Side-chain substitutions in a minibinder against an SMI1/KNR4 family protein

The target was an SMI1/KNR4 family protein from Collinsella aerofaciens: MSDVYQGLSGLPNFRCLGAADSGAITEAEAKLGLSFSKEYRSYLESCSFASVNGHELTGICKSPRLDVVGATRAERGNWPDIDPAWYVLERTGVDGIVAWQDADGIVYFSIPGSGYMVVCDSLLEYVKR

The starting minibinder was: SEEEERREKLAEMYEIARKVLAAIAAGDKEKFKAYSKELIPLLEYLAEREPDPFAYDMLIDFLSGGNYDEAAKTARELLARQ

Modelled complex:
């Protein structure tokens, strides 16, 4: 089990589906024109998608709501000035706030009316909040 | 009204979920596929509007992948919310 998976599994209300296919992960990166962080890729290699500690993370998912490719494409439409290297980590469902991550694992919020801000520097730190 | 539509979709989702369970119990793969095709749009609609939407996402994924045991377990969990 990966260090990311072990960190997630120690948090409340962890629900995880099985590992995503490595080819599906690479295809998602290609479709979005970006690289996932090592942490996000490791998460997908353990959980195709997951819910934990009140967070519902994107992943490799047949549900459009949590599909990282679909969610990122949709939110790029809602946030036309977003960095094209950022993928959607979570659509928070609160006040239109979207959580994004970049290839270095840095997590950002996009906040209607306020713009963008750095939140933290890892998926594990994000889901603990 | 939007609330009336949500309630009607929820009731319809419960009805089709029972048909999926019956198809699984009968080993009827063709009915499973047909009812899954009917159920998935309802689950997608409800996932945006219902509490604990993750259960809806799980069921969509299990139905799409033909994961009968997991689909049945998740469908029963949703039906228990009635």
């Amino acid at each position: 089990m990966s260090d990311v998976y072990q960190g997630l599994s120690g948090l409340p209300n962890f629900r995880c589906l099985g590992a995503a296919d490595s080819g599906a992960i690479t295809e998602a990166e290609a479709k979005l024109g970006l690289s996932f962080s090592k942490e996000y890729r490791s998460y997908l290699e353990s959980c195709s998608f997951a819910s934990v500690n009140g967070h519902e993370l994107t992943g490799i998912c047949k549900s459009p709501r949590l599909d990282v490719v679909g969610a990122t494409r949709a939110e790029r439409g809602n946030w036309p000035d977003i960095d094209p290297a950022w993928y959607v980590l979570e659509r928070t469902g609160v006040d239109g706030i979207v959580a994004w991550q970049d290839a270095d694992g840095i997590v950002y919020f996009s906040i209607p009316g306020s713009g963008y801000m750095v939140v933290c520097d890892s998926l594990l730190e994000y889901v603990k909040r | 009204s939007e609330e009336e539509e949500r309630r009607e979709k929820l009731a319809e989702m419960y009805e089709i979920a029972r048909k999926v369970l019956a198809a699984i119990a009968a080993g009827d793969k063709e009915k499973f596929k047909a009812y899954s095709k009917e159920l998935i749009p309802l689950l997608e609609y409800l996932a945006e509007r219902e509490p604990d939407p993750f259960a809806y996402d799980m069921l969509i994924d299990f139905l799409s992948g033909g994961n009968y045991d997991e689909a049945a377990k998740t469908a029963r969990e949703l039906l228990a919310r009635q």

All structures and effects on binding described here were computed, not measured.

The first variant put Ala47→Tyr/Pro53→Trp into the starting binder, the initial baseline. Ala47, in helix 2, grazed target Arg65, while Pro53, in helix 3, rested against target Glu56 and Arg65. The pair made predicted binding far weaker. Both new rings lay against Arg65, but Trp53 lacked the Glu56 contact, and binder Asp61 lost its packing against target Lys62. Two bulky rings may have crowded this corner.

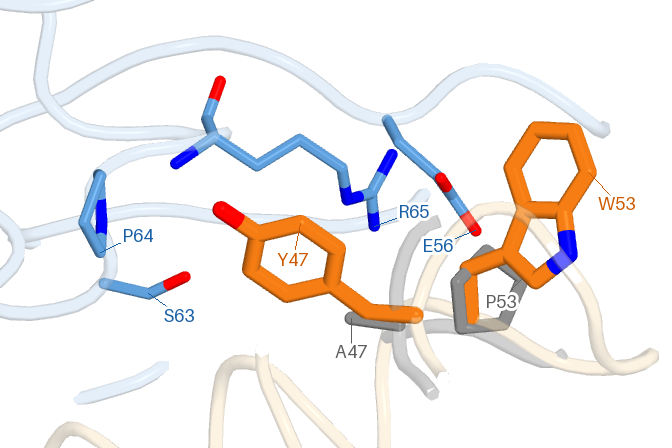
Pro53→Trp and Ala47→Tyr near target Glu56 and Arg65, with old side chains gray, new ones orange and target residues blue. In every panel, a dashed line is a polar contact in that particular model; the text follows the consensus of the predictions, so the two can differ.

Next came Glu44→Thr/Asp57→Tyr/Asp61→Gln. Glu44 had touched target Pro64, Asp57 had a hydrogen bond to target Ser63 and a salt bridge to Arg65, and Asp61 had hydrogen-bonded to the backbone of target Lys62. Predicted binding trailed the baseline badly. No reliable complex emerged, though losing the Asp57 salt bridge was a plausible contributor.

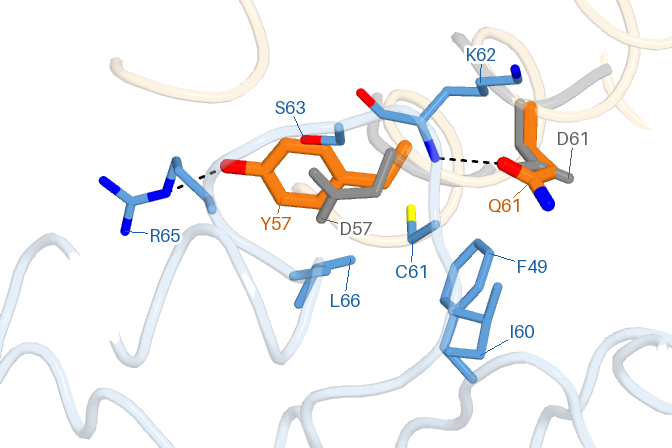
Asp61→Gln and Asp57→Tyr with target Phe49, Lys62, Ser63 and Arg65.

Ala47→Glu/Phe54→Gly changed the alanine near target Arg65 and a phenylalanine nestled among target Arg15, Leu17, Phe49, Ala50, Ser51 and Leu66. This variant was expected to bind far more weakly than the baseline. Its placement was uncertain. Glycine probably left that largely hydrophobic site empty, and it also tends to destabilize helices.

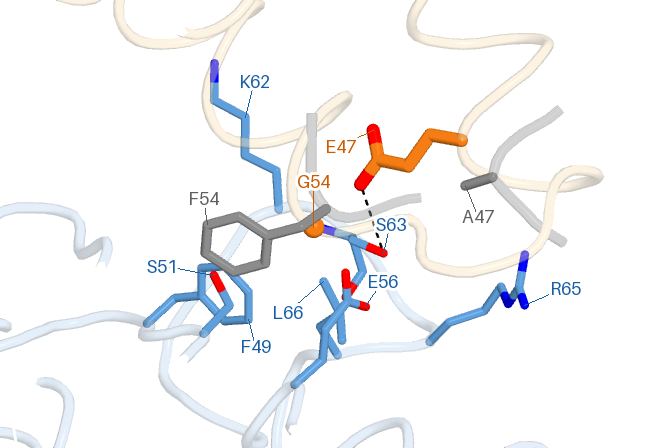
Phe54→Gly and Ala47→Glu with target Phe49, Ser51, Arg65 and Leu66.

Glu48→Tyr/Phe54→Val/Phe62→Ile replaced the same phenylalanine, along with Glu48, which leaned on target Arg65, and Phe62, which met target Leu17. Set against the baseline, its modelled binding was much inferior. Tyr48 and Ile62 kept those partners, but Val54 reached only target Ser51 and Glu56. Valine was likely too short to stand in for the ring, even with binder Asp57 and Met58 picking up contacts.

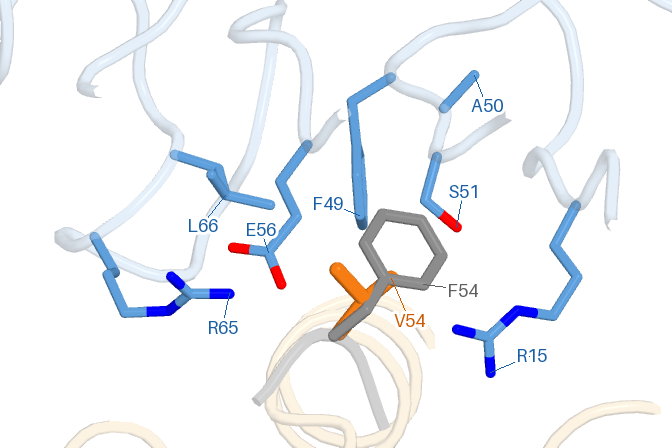
Phe54→Val beside target Phe49, Ser51 and Glu56.

In Phe54→Trp/Ile60→Arg, the ring beside target Phe49 grew, and an isoleucine touching target Lys62 and Ser63 became positively charged. The substitutions made computed binding much weaker. With no dependable structure, the cause stayed open: tryptophan may have overfilled the site, or Lys62 may have repelled the arginine.

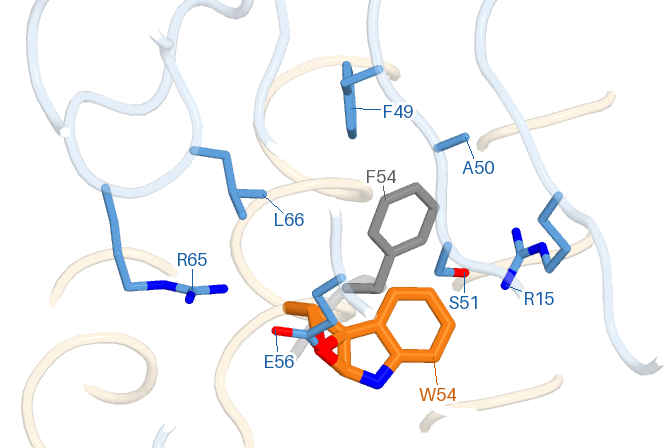
Phe54→Trp among target Arg15, Phe49, Ser51 and Leu66.

Ala47→Arg/Asp57→Ser/Phe62→Arg altered the alanine near target Arg65, the aspartate bonded to target Ser63 and Arg65, and the ring on target Leu17. Predicted binding trailed that of the baseline. Ser57 touched target Phe49 and hydrogen-bonded to Glu56, but the aspartate's bonds were gone. Arg47 formed a salt bridge with target Glu56 while sitting near the like-charged Arg65, and Arg62 hardly reached Leu17. The new polar contacts apparently did not repay the losses.

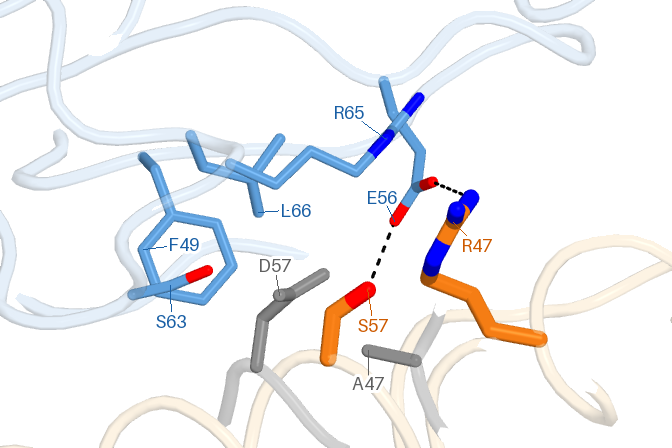
Asp57→Ser and Ala47→Arg with target Glu56, Ser63 and Arg65.

Ala47→Trp/Asp61→His again replaced the alanine by target Arg65, together with the aspartate lying against target Leu17, Phe49 and Lys62. This variant was expected to bind more tightly than the baseline, and it took over that role. Trp47 covered target Pro64 and Arg65. His61 met target Phe49 and Cys61 and preserved the hydrogen bond to the Lys62 backbone. The added ring surface may have helped, though neither substitution was tested alone.

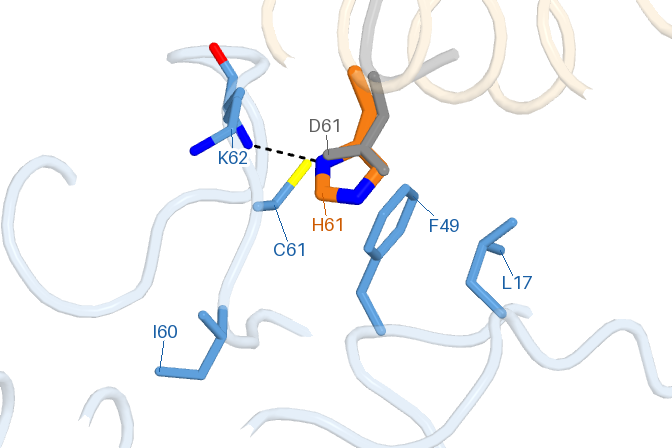
Asp61→His with target Leu17, Phe49, Cys61 and Lys62.

On that background, Ile60→Val/Ser64→Leu changed residues touching target Ser63 and Lys62, respectively. Compared with the baseline, its predicted binding was far inferior. The binder could not be placed with confidence. Leucine may have suited this polar target loop poorly, but there were no contacts to confirm it.

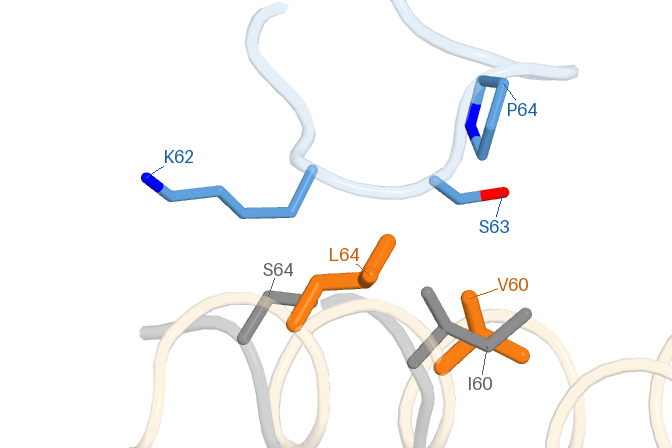
Ile60→Val and Ser64→Leu along target Lys62, Ser63 and Pro64.

Trp47→Ser/Glu48→Trp/Phe62→Tyr removed the tryptophan on target Pro64 and Arg65, replaced a glutamate that by then had no stable partner, and added a hydroxyl to the ring on target Leu17. Together they made predicted binding stronger, and all three entered the baseline. Ser47 only brushed Arg65, but Trp48 now lay against it, and Tyr62 stayed on Leu17. Binder Glu44, Met58 and His61 gained contacts with target Pro64, Arg15 and Leu17, respectively, while binder Asp52 lost its salt bridge to Arg15. Moving the tryptophan may have let the helices settle better.

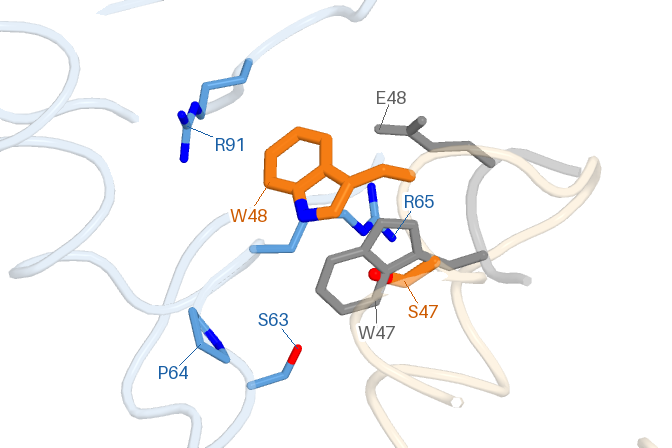
Trp47→Ser and Glu48→Trp near target Pro64, Arg65 and Arg91.

Trp48→His/Glu77→Arg shrank the ring on target Arg65 and reversed the charge of a helix 4 glutamate paired with target Arg15. Modelled binding fell behind that of the baseline. His48 still touched Arg65, but Arg77 found no lasting partner, and binder Glu44 and Met58 lost their recent gains. Breaking the Glu77 salt bridge was a likely cost, although binder Asp52 paired with Arg15 again.

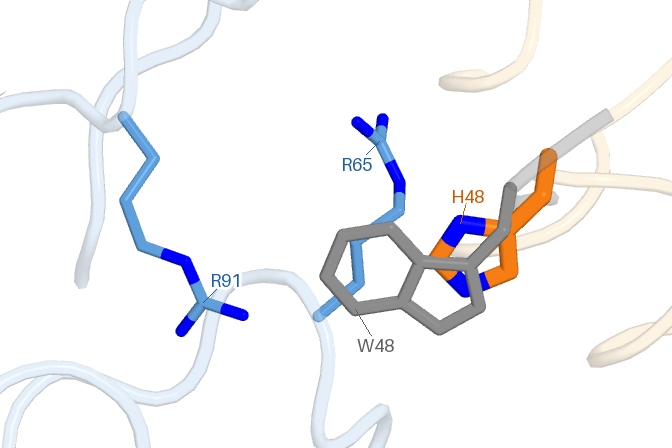
Trp48→His with target Arg65 and Arg91.

Trp48→Ser/Pro53→Tyr/Ile60→Gln replaced the tryptophan on target Arg65, the proline on target Glu56 and Arg65, and the isoleucine on target Lys62 and Ser63. One would have expected it to bind much more weakly than the baseline. No trustworthy arrangement was found. As with tryptophan earlier, a large ring may have fitted poorly at binder position 53.

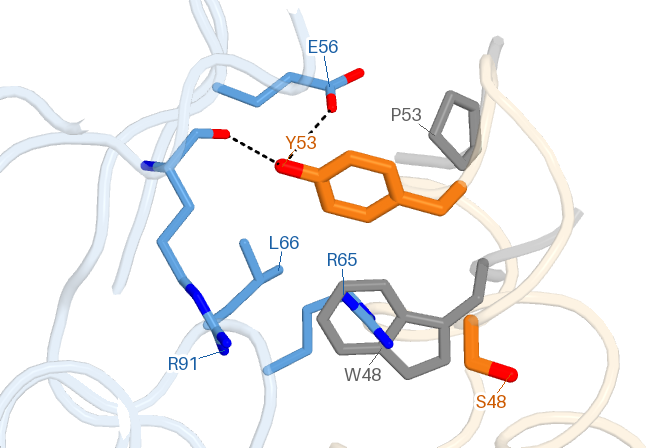
Pro53→Tyr and Trp48→Ser near target Glu56, Arg65 and Arg91.

Trp48→Asp/Phe54→Asp/Ser64→Asp put acids where the binder had touched target Arg65, the patch around Phe49, and Lys62. Against the baseline, its computed binding was greatly inferior. The complex was left unresolved. Despite the basic target residues nearby, burying a carboxylate in place of Phe54 would probably be costly.

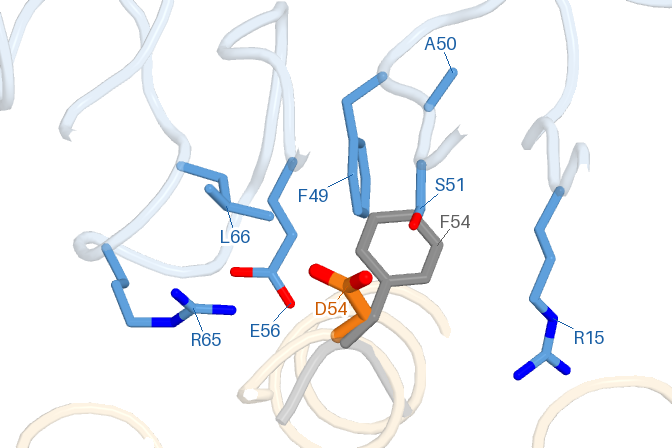
Phe54→Asp, laid onto the earlier design's pose, with target Arg15, Phe49 and Leu66.

Pro53→His/Asp57→Tyr changed the proline beside target Glu56 and the aspartate bonded to target Ser63 and Arg65. The pair made predicted binding far weaker. As with the previous Tyr57 variant, there was no convincing docked structure. Tyrosine could not supply the salt bridge and may have been too large, though His53 could also have contributed.

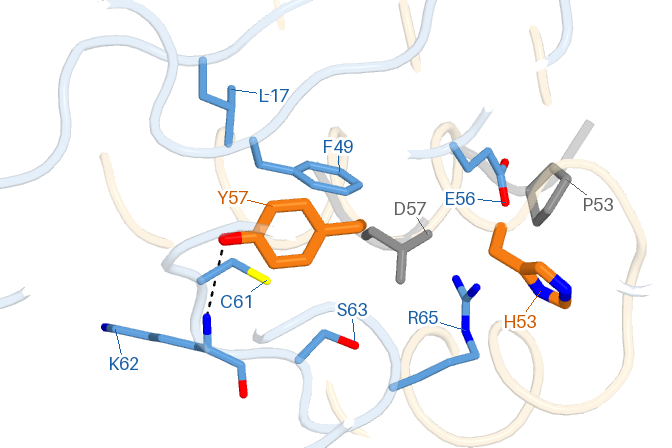
Asp57→Tyr and Pro53→His with target Glu56, Ser63 and Arg65.

Trp48→Glu/Ala55→Pro/His61→Asp restored the starting residues facing target Arg65 and Lys62, and changed an alanine that skimmed target Arg15. Predicted binding resembled that of the baseline, which was kept. All three positions held their contacts, including the hydrogen bond from binder residue 61 to the Lys62 backbone. This suggested that neither Trp48 nor His61 was indispensable. Proline was perhaps tolerated because it fell early in helix 3.

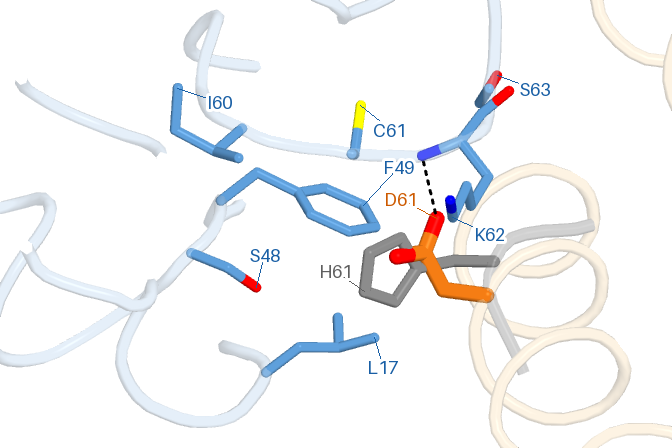
His61→Asp with target Leu17, Phe49, Cys61 and Lys62.

Phe54→His/Ala55→Ile/Tyr62→Lys altered the ring in the target's hydrophobic patch, the alanine near target Arg15 and the tyrosine on target Leu17. The variant was expected to bind more weakly than the baseline. His54 kept target Phe49, Ala50 and Ser51, hydrogen-bonding to the serine, but lost Arg15, Leu17 and Leu66. Ile55 made no consistent contact, the new lysine still reached Leu17, and binder Arg81 came near the like-charged Arg15. The hydrogen bond seemed a poor trade for nonpolar packing.

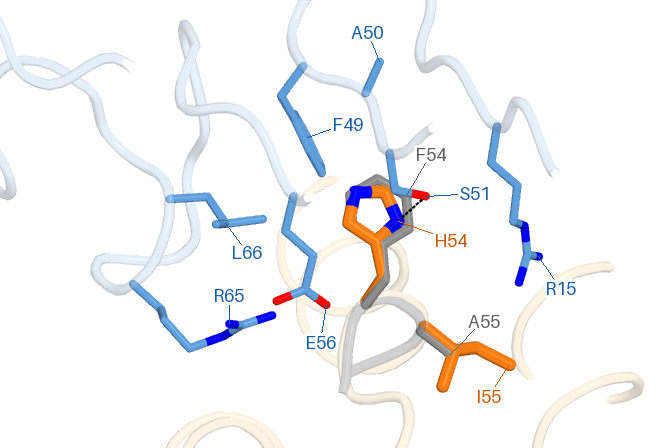
Phe54→His and Ala55→Ile with target Arg15, Phe49, Ala50 and Ser51.

Trp48→Asn/Phe54→Tyr/Ile60→Ser placed small polar residues where the binder had met target Arg65, Lys62 and Ser63, and hydroxylated the ring beside target Phe49. Its modelled binding proved far inferior to the baseline's. No binding mode was well defined. The site may have lacked room for the hydroxyl, but lost packing at the other two positions could equally have been responsible.

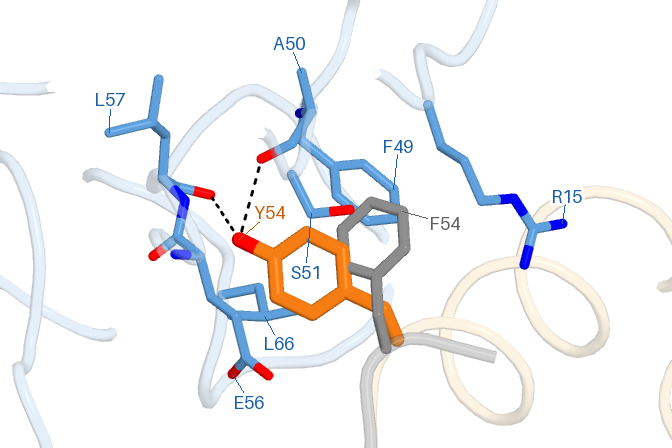
Phe54→Tyr among target Phe49, Ala50, Ser51 and Leu66.

Asp57→Glu/Glu77→His changed the acids that formed salt bridges with target Arg65 and Arg15, respectively. This made computed binding much weaker, and left the binder's position in doubt. Since the earlier variant lacking Glu77 had suffered less, suspicion fell on Glu57, whose extra methylene may have spoiled the fit to target Ser63 and Arg65.

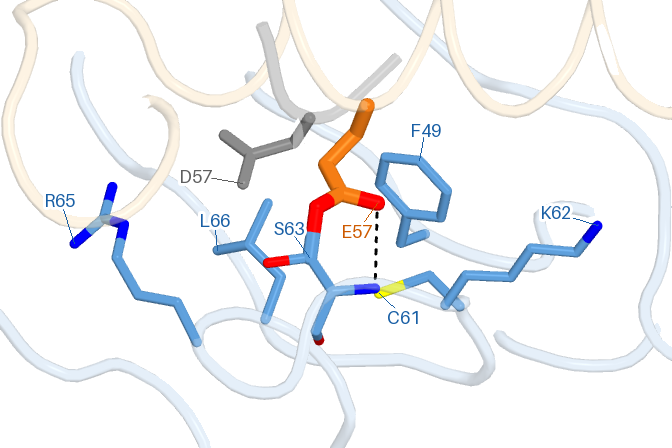
Asp57→Glu with target Phe49, Ser63, Arg65 and Leu66.

Glu15→Lys/Thr74→Val involved binder residues in helices 1 and 4, neither in regular contact with the target. Predicted binding was similar to that of the baseline, which stayed in place. The new side chains did not engage the target either, which probably explained the result.

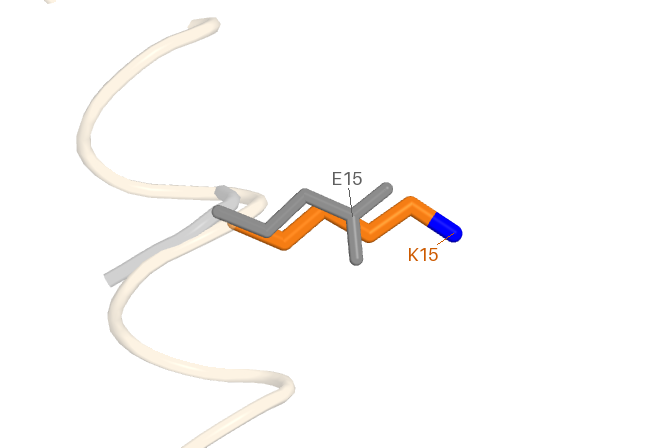
Glu15→Lys on the binder, with no target residue close enough to be drawn.

Ser47→Asn/Ile60→Val/Ser64→Lys changed the serine brushing target Arg65, the isoleucine on target Lys62 and Ser63, and the serine on Lys62. This variant was expected to bind more tightly than the baseline, and replaced it. Asn47 hydrogen-bonded to Ser63, lay against Arg65 and made a backbone hydrogen bond with it. Val60 retained only Ser63, while Lys64 hydrogen-bonded to the backbone of target Lys62. The added bonds to this loop were the likeliest benefit. Valine was evidently tolerable here, hinting that Leu64 had been the earlier problem, although the backgrounds differed.

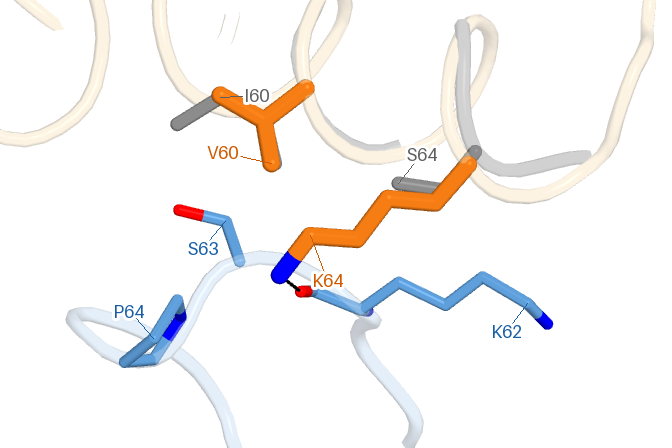
Ile60→Val and Ser64→Lys along target Lys62, Ser63 and Pro64.

That variant was the best overall, with a confidently modelled interface and far better predicted binding than the starting design. It carried Ala47→Asn/Glu48→Trp/Ile60→Val/Asp61→His/Phe62→Tyr/Ser64→Lys, and its sequence was: SEEEERREKLAEMYEIARKVLAAIAAGDKEKFKAYSKELIPLLEYLNWREPDPFAYDMLVHYLKGGNYDEAAKTARELLARQ

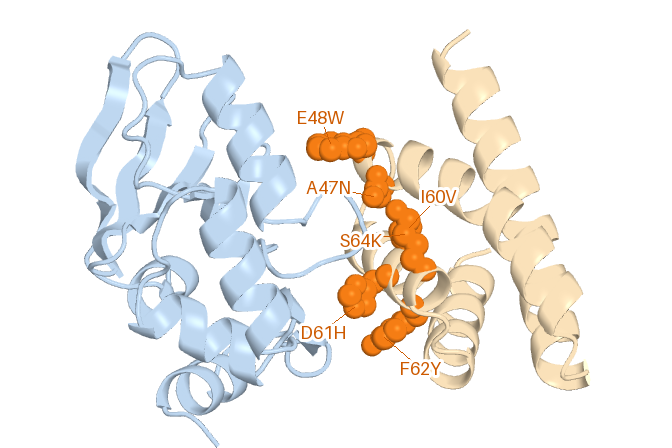
The whole final complex, with the target pale blue, the binder pale orange and side chains that differ from the start as orange spheres.

For this target, the predictions favored a binder anchored by two helix 3 residues. One was Phe54, against target Leu17, Phe49, Ala50 and Leu66, and the other was Asp57, a short acid reaching both target Ser63 and Arg65. Every variant that changed either fared worse, though always alongside other substitutions.

Around these anchors, the predictions favored hydrogen bonds to the target loop from Lys62 to Arg65, supplied by binder Asn47, Lys64 and either histidine or aspartate at 61. The better designs also had tryptophan or glutamate at 48 against target Arg65, valine or isoleucine at 60, an aromatic ring at 62 over target Leu17, and glutamate at 77 for target Arg15. They argued against smaller, larger or more polar replacements for binder Phe54, lengthening or neutralizing Asp57, aromatic rings in place of Pro53, and positive charges at binder positions 60, 62 and 77.